A binder for this site has to cover an exposed tryptophan, pair with the edge of a β-strand and satisfy a nearby acid, all at once. The target is a rubredoxin from Betaproteobacteria, one of a family of small electron-transfer proteins that hold iron through cysteines.

Target sequence: MSDPGKKTLGAAGSETRSEGGGIGSGTDHGILGGAGPKMECGVCWQVYDPELGDEVWQIPPGTPFAALPPHWSCPHCSAQQERFLVLTE

The binder is a nanobody, numbered here sequentially along its chain.

Starting binder sequence: QVQLVESGGGLVQAGDSLTLSCAASGRTFGILVMGWFRQHPGKEREFVASIEVSDGDTYYADSVKGRFTISRDDVKNMVYLQMNSLKPEDTAVYYCAARWPLLIGGIPQVKNYWGQGTQVTVSS

Modelled complex:
Amino acid sequence: MSDPGKKTLGAAGSETRSEGGGIGSGTDHGILGGAGPKMECGVCWQVYDPELGDEVWQIPPGTPFAALPPHWSCPHCSAQQERFLVLTE
Amino acid sequence: QVQLVESGGGLVQAGDSLTLSCAASGRTFGILVMGWFRQHPGKEREFVASIEVSDGDTYYADSVKGRFTISRDDVKNMVYLQMNSLKPEDTAVYYCAARWPLLIGGIPQVKNYWGQGTQVTVSS
Repeated sequence: MSDPGKKTLGAAGSETRSEGGGIGSGTDHGILGGAGPKMECGVCWQVYDPELGDEVWQIPPGTPFAALPPHWSCPHCSAQQERFLVLTE
Repeated sequence: QVQLVESGGGLVQAGDSLTLSCAASGRTFGILVMGWFRQHPGKEREFVASIEVSDGDTYYADSVKGRFTISRDDVKNMVYLQMNSLKPEDTAVYYCAARWPLLIGGIPQVKNYWGQGTQVTVSS
């Protein structure tokens, strides 16, 4: 089975400041207050909401996506973390 | 702006087949993924199936694998959900969805658009 070749998703190719520790202290008001953005599984569209955490993996509320255990995967379809997309609203 | 309109829902008996259709209009050029979700009474909306526009890769929820098939007509901007071997537990409102890319402050993000839904009722 050939790899579909979509894993790189050119649409996300602009390598933004991938410094995950880019703590915009003082000016990034949403980071600490909201625990970061919601993240959507690219495969099954399951949403990880940092304010709710994930009871399947026993992730407490308030856990940013970047702070998830390295082996965490989508609780619904097992997609790996790199398949998750930042969800606006 | 993307608008999605579902059709094809109805009342059927267990074991029957049904095809849902979704027509996309508006700024459809940038849609990355189209899919189907369903909402059972009193429950949250759940994923059913999706198809990637660029390569046609498909994904299915475990509960529908082998029974449901998603397909897309690029020319008509239509997506279909063929539902075979329907069961009473498939009774739900089915929603079409589209994933649209955004770039906000240099950060890639996605926004989802939703249709109004079409009722599927499977009697035993």

Every structure and every binding outcome below is computed, not measured, and may be wrong.

In the starting model, binder residues Val33, Phe37, Phe47, Ala97, Arg99 and Asn112 surround target Trp45. Arg99 also forms a salt bridge with target Glu40, and its side chain hydrogen-bonds to the backbone of target Cys41 and Gly42. Further along CDR3, the backbone of Val110 pairs with that of target Val86 and Thr88, while its side chain packs on Leu85 and Leu87. Each round changes the parent sequence, meaning the best design so far.

## Round 1: V33I + Y59T + V110E

Problem: One mutation falls in each CDR: V33I in CDR1, Y59T in CDR2 and V110E in CDR3. In which direction does predicted binding to the target move?

Solution: Downward; binding is predicted to deteriorate, and the parent sequence stays. In the parent, Val33 packs on target Trp45, Tyr59 on Val43, and Val110 on Leu85 and Leu87. The variant has no reliably modelled pose, so its new contacts are unknown. A likely contributor is V110E, which puts a charge where an oily side chain met two leucines, but the three mutations are not separated.

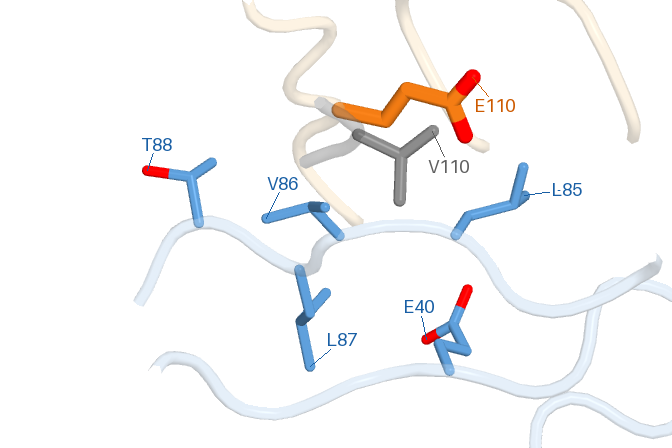
V110E, with the variant laid onto the earlier design's pose, near target Leu85, Val86 and Leu87; the old side chain is gray, the new one orange and the target's residues blue. The close-ups each come from a single predicted structure, whose polar contacts are dashed; the description keeps to bonds found in a majority of the models.

## Round 2: V33I + D57S + K111D

Problem: V33I returns, now with D57S in CDR2 and K111D in CDR3. Is the effect on interface affinity enhancing, neutral or detrimental?

Solution: Detrimental, by prediction, so the parent sequence is unchanged. Val33 packs on target Trp45 and Lys111 on target Thr88, while Asp57 has no steady contact to lose. The model again gives no dependable placement for the variant. K111D reverses a charge and V33I adds bulk beside the tryptophan; either could hurt, and this round cannot say which does.

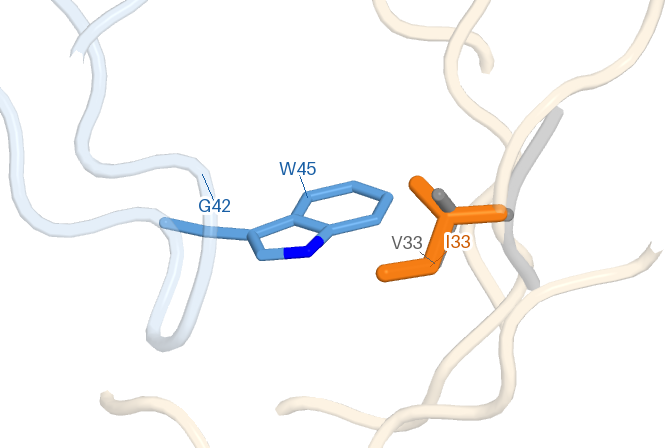
V33I, with the variant laid onto the earlier design's pose, near target Gly42 and Trp45.

## Round 3: V33A

Problem: Here position 33 in CDR1 changes alone, and the side chain shrinks. Is the V33A variant a stronger binder than the parent sequence?

Solution: Yes, much stronger, according to the prediction, and V33A is carried forward. Val33 packs on target Trp45, whereas Ala33 only grazes it. In exchange, Ser50 now packs on Trp45, Glu52 forms a salt bridge with target Arg83, and Ile104 packs on target Thr88. The smaller side chain probably leaves room for a closer fit around the tryptophan, so a weaker contact at one position can accompany a better interface overall.

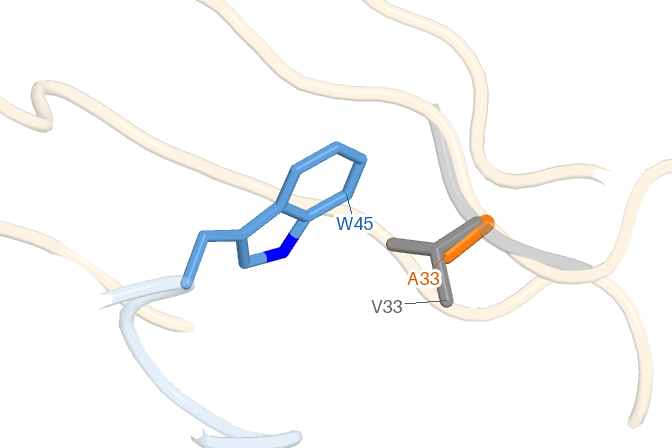
V33A, with the old binder laid onto the new pose, beside target Trp45.

## Round 4: A33V + Y59P + I107F

Problem: A33V restores the original valine, Y59P alters CDR2 and I107F enlarges a CDR3 side chain. Would the complex with the target be more or less stable?

Solution: Much less stable, as modelled, so the parent sequence keeps Ala33, Tyr59 and Ile107. Tyr59 in this parent packs on target Val43 and hydrogen-bonds to target Arg83. Proline has neither the aromatic ring nor the hydroxyl to replace those contacts, a plausible part of the loss. Ile107 has no steady contact with the target. With no trustworthy pose for the variant, the blame cannot be divided.

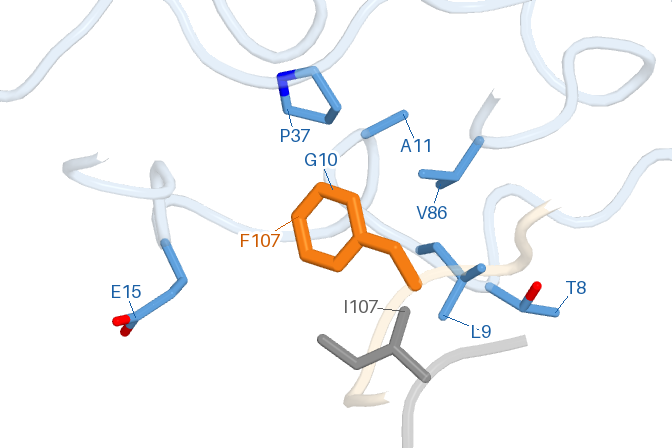
I107F, with the variant laid onto the earlier design's pose, near target residues including Leu9, Pro37 and Val86.

## Round 5: G35I + R99N + Q109W

Problem: Suppose the budget covers only variants that improve binding. Does this set qualify, with G35I in CDR1 and R99N and Q109W in CDR3?

Solution: It doesn't; predicted binding falls sharply, and the parent sequence stands. Arg99 holds the salt bridge to target Glu40, the hydrogen bonds to the backbone of Cys41 and Gly42, and packing on Gly42, Trp45 and Leu85. Asparagine is shorter and uncharged, so it cannot keep the salt bridge. Gln109 packs on target Val86 and hydrogen-bonds to Thr88, and Gly35 lies close to Trp45. The variant's pose is too uncertain to show which change matters most.

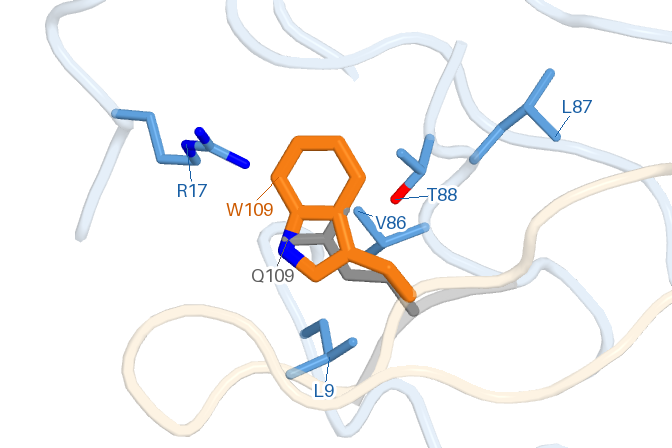
Q109W, with the variant laid onto the earlier design's pose, near target residues including Val86, Leu87 and Thr88.

## Round 6: Y59F + R99W + I107W

Problem: Aromatic side chains now enter at three positions: Y59F in CDR2, and R99W and I107W in CDR3. Does the binder hold the target more or less avidly?

Solution: Far less avidly, it seems from the prediction, and none of the three is kept. Y59F removes the hydroxyl from a residue that hydrogen-bonds to target Arg83. R99W gives up the positive charge facing target Glu40, and more aromatic surface near Trp45 evidently does not make up for the set as a whole. Ile107 again has no steady contact to explain its share, and the variant's own contacts cannot be read with confidence.

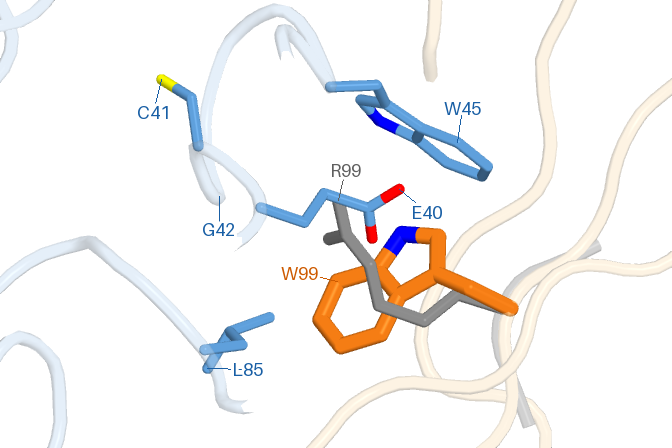
R99W, with the variant laid onto the earlier design's pose, near target Glu40, Gly42 and Trp45.

## Round 7: E52N

Problem: Glu52 in CDR2 becomes asparagine, similar in shape but without the charge. Which way does predicted binding go?

Solution: Neither way; the prediction is about level, and the parent sequence keeps Glu52. The salt bridge with target Arg83 disappears, and Asn52 makes no steady contact in its place. This salt bridge therefore seems to add little net binding, perhaps because a charged pair at a surface gives up favorable contact with water in order to form.

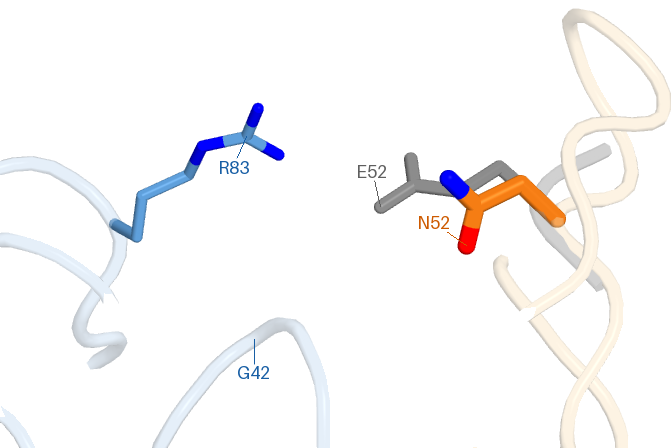
E52N, near target Gly42 and Arg83.

## Round 8: R99M

Problem: R99M tests the CDR3 arginine by itself, swapping it for a long, uncharged side chain. Is this enhancing, neutral or detrimental?

Solution: Detrimental, in the model's estimate, so Arg99 remains. Methionine still packs on target Trp45, but the salt bridge to Glu40 and the hydrogen bonds to the backbone of Cys41 and Gly42 are gone, along with packing on Gly42 and Leu85. The pose shifts as well. In this parent, oily contact with the tryptophan probably cannot pay for the lost polar contacts.

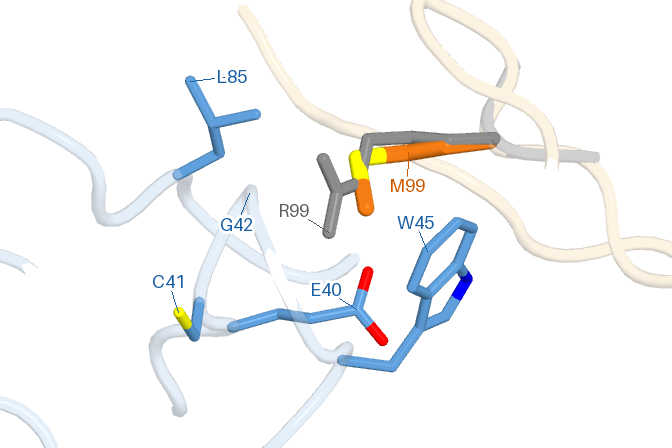
R99M, with the old binder laid onto the new pose, near target Glu40, Cys41 and Trp45.

## Round 9: R99L

Problem: The same position now takes a branched oily residue. Is the R99L variant stronger than the parent sequence?

Solution: No, it is predicted to be much weaker, and Arg99 stays again. Leu99 packs on target Trp45 but, like methionine, cannot replace the charge or the hydrogen bonds. The shifted pose also loses packing by Phe47 and Asn112 on Trp45, and by Ile104 on target Thr88. The damage reaches well beyond the mutated residue.

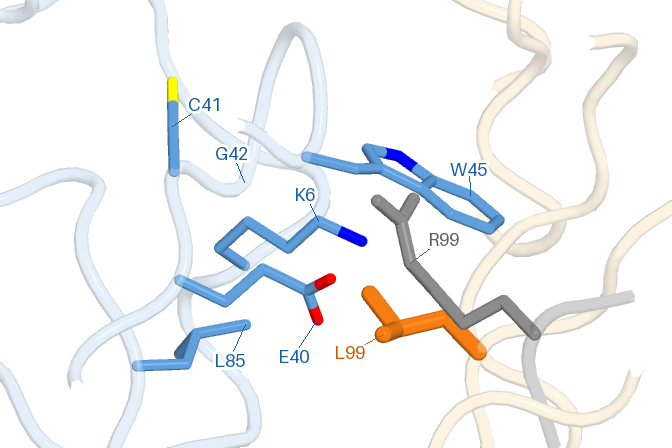
R99L, near target residues including Glu40, Gly42 and Trp45.

## Round 10: A97P + P101L + Q109S

Problem: Three CDR3 positions change together: A97P, P101L and Q109S. With them in the binder, is the complex more or less stable?

Solution: More stable, by prediction, and all three are carried forward. Pro97 packs on target Trp45 as Ala97 did. Ser109 still packs on target Val86 but loses the hydrogen bond to Thr88, and position 101 touches nothing steadily before or after. The pose shifts, and Lys111 now packs on target Glu89, where its positive charge is well placed beside an acid. The round does not reveal which mutation brings the gain.

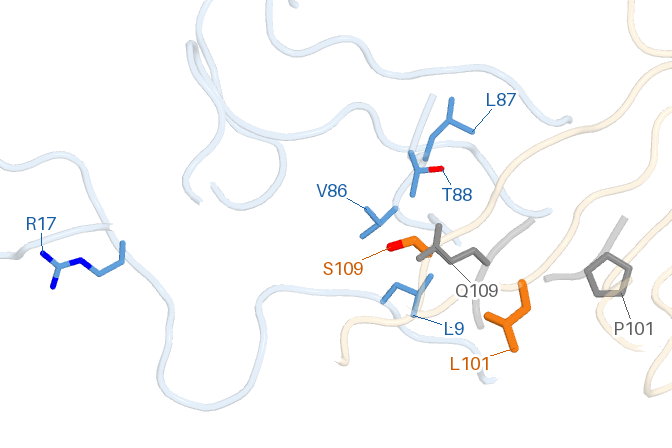
Q109S and P101L, near target residues including Val86, Leu87 and Thr88.

## Round 11: E52I + P97S + L102M

Problem: E52I in CDR2 joins P97S and L102M in CDR3. Would this set earn a place in a budget reserved for improved binders?

Solution: It wouldn't; binding is predicted to drop heavily, and the parent sequence is kept. Ile52 loses the salt bridge with target Arg83 and only brushes Gly42. Ser97 still packs on Trp45, while Met102 has a looser hold on target Thr88 than Leu102 had. The pose shifts too. These contact changes look modest beside so large a drop, so they do not fully explain it.

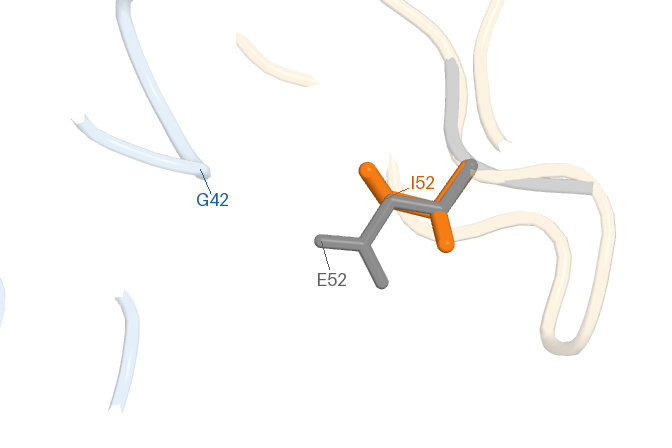
E52I, with the old binder laid onto the new pose, near target Gly42.

## Round 12: L32A + Y59G + S109H

Problem: L32A trims CDR1, Y59G strips a CDR2 side chain and S109H enlarges one in CDR3. Is the target bound more or less avidly?

Solution: Less avidly, the prediction suggests, and the parent sequence holds. Gly59 loses both the packing on target Val43 and the hydrogen bond to Arg83, as expected without a side chain. His109 still packs on Val86, and position 32 has no steady contact either way. With the shifted pose go Glu52's salt bridge to Arg83, Ile104's packing on Thr88 and Lys111's packing on Glu89.

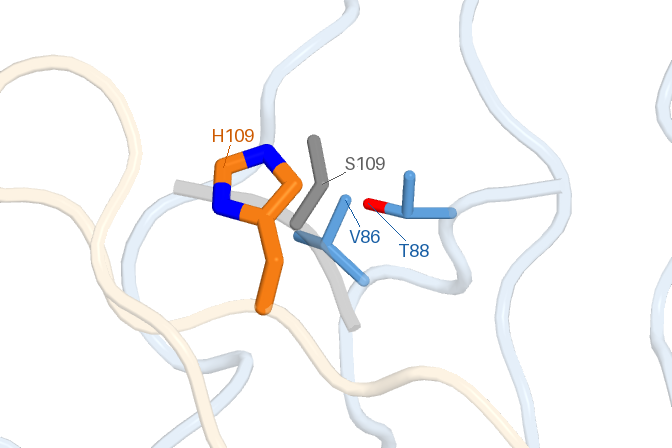
S109H, near target Val86 and Thr88.

## Round 13: A33F + P97M + L102N

Problem: A33F places a large ring in CDR1, while P97M and L102N change CDR3. In what direction does binding move?

Solution: Strongly downward, as predicted, so Ala33, Pro97 and Leu102 stay. Ala33 sits lightly against target Trp45 and Pro97 packs on it, so A33F may crowd the tryptophan. L102N replaces an oily residue that packs on target Thr88 with a polar one. No confident model of the variant exists to settle which matters.

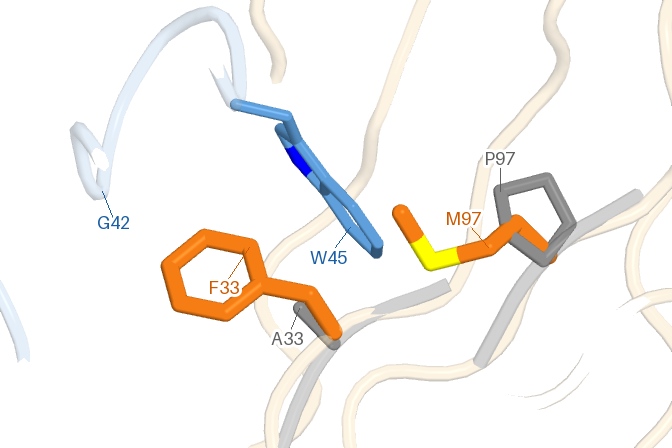
A33F and P97M, with the variant laid onto the earlier design's pose, near target Gly42 and Trp45.

## Round 14: N112D

Problem: Asn112, late in CDR3, becomes aspartate, which adds a negative charge. Is that enhancing, neutral or detrimental?

Solution: Neutral, or close to it, in the prediction; the parent sequence keeps Asn112. The hydrogen bond to target Glu40 gives way to two like charges near each other, though Asp112 still packs on Trp45. Ile104 loses its packing on Thr88 as the pose shifts. Arg99, positively charged and bound to the same Glu40, may soften the repulsion.

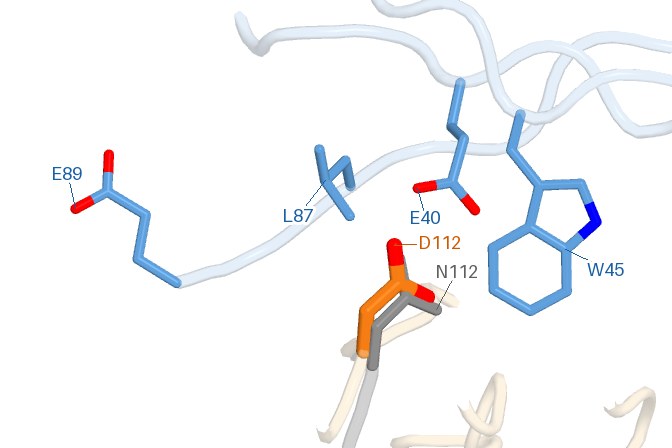
N112D, near target Glu40, Trp45 and Glu89.

## Round 15: L32Q + R99L + K111G

Problem: L32Q changes CDR1, and R99L and K111G each remove a positive charge from CDR3. Is this a stronger binder than the parent sequence?

Solution: No, much weaker, by prediction, and nothing is carried forward. Arg99 is paired with target Glu40 and Lys111 packs on target Glu89, so two positive side chains facing acids vanish together. That is a reasonable source of the loss, though the variant's pose is not reliable enough to confirm it. Leu32 has no steady contact to lose.

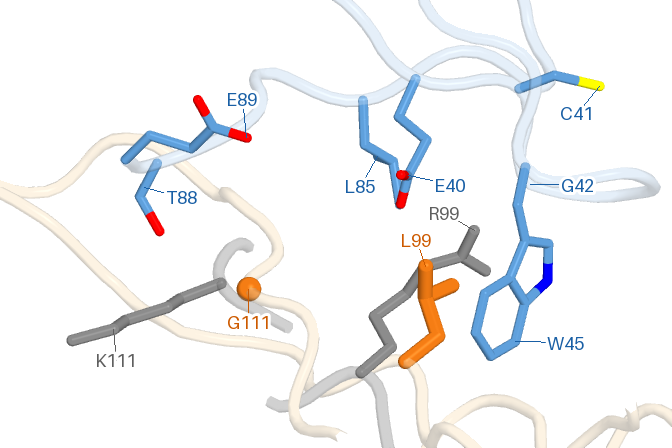
R99L and K111G, near target residues including Glu40, Trp45 and Glu89.

## Round 16: G30N + R99M + N112D

Problem: R99M and N112D, each seen before, now come together with G30N in CDR1. Is the complex more or less stable?

Solution: More stable, according to the model, and all three enter the parent sequence. Met99 packs on target Gly42 and Trp45 but gives up every polar contact of Arg99. Asp112 sits near Glu40, a like charge, yet hydrogen-bonds to Trp45. Phe47 moves from Trp45 to target His76, and Val110 additionally packs on Glu40. Asn30 makes no steady contact. The contacts do not clearly explain the gain; the mutations may depend on one another or on the changed parent.

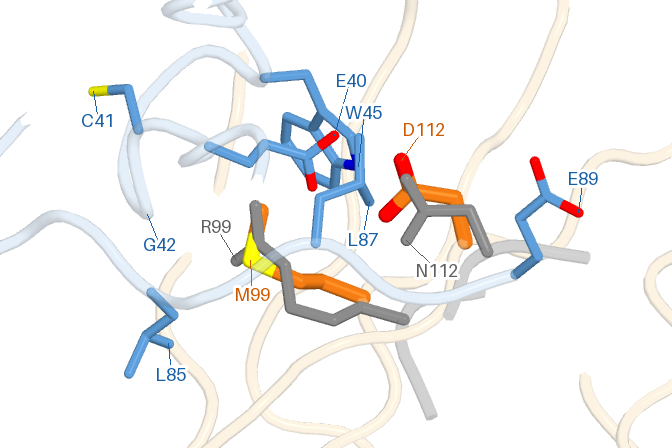
R99M and N112D, near target residues including Glu40, Gly42 and Trp45.

## What this target wants from a binder

The design from the last round is the best overall, and it is predicted to bind far better than the starting one.

Final binder sequence: QVQLVESGGGLVQAGDSLTLSCAASGRTFNILAMGWFRQHPGKEREFVASIEVSDGDTYYADSVKGRFTISRDDVKNMVYLQMNSLKPEDTAVYYCPAMWLLLIGGIPSVKDYWGQGTQVTVSS

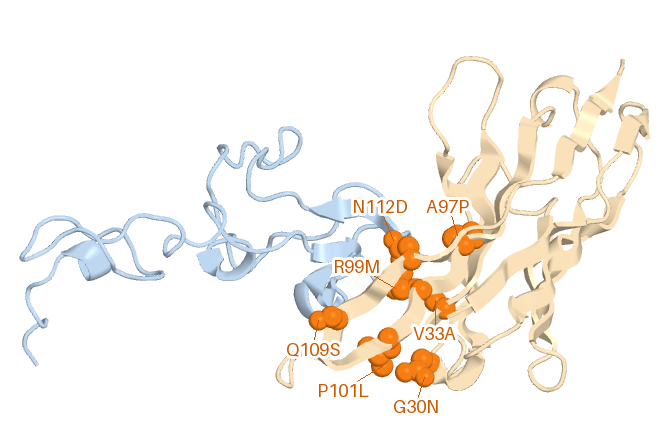
The whole final complex, with the target pale blue, the binder pale orange and the side chains that differ from the start shown as orange spheres.

The predictions favor a close fit around target Trp45. Position 33 should be small: alanine alone brings a large gain, and every set containing a bulkier residue there loses. Phe37, Ser50 and Pro97 complete the cover in the final model, although proline's own contribution is never isolated.

Against the strand edge, an oily residue at 110 suits target Leu85 and Leu87 while its backbone pairs with Val86 and Thr88; the one set with a charge there does worse. Small Ser109 is compatible with Val86, and Lys111 suits the neighborhood of Glu89, since both sets that remove it lose. Tyr59 is worth keeping beside Val43, because all four sets that replace it fall, always in company with other mutations.

Position 99 depends on its surroundings. With Asn112 present, arginine is favored over methionine or leucine; methionine succeeds only alongside N112D and G30N, in a later parent. Asp112 alone is neutral, so neither change is a safe rule by itself. The Glu52 salt bridge with Arg83 appears optional, since removing it alone costs almost nothing. What the predictions advise against is bulk at 33, charge at 110, and judging a mutation by its own contacts alone when the whole pose can shift.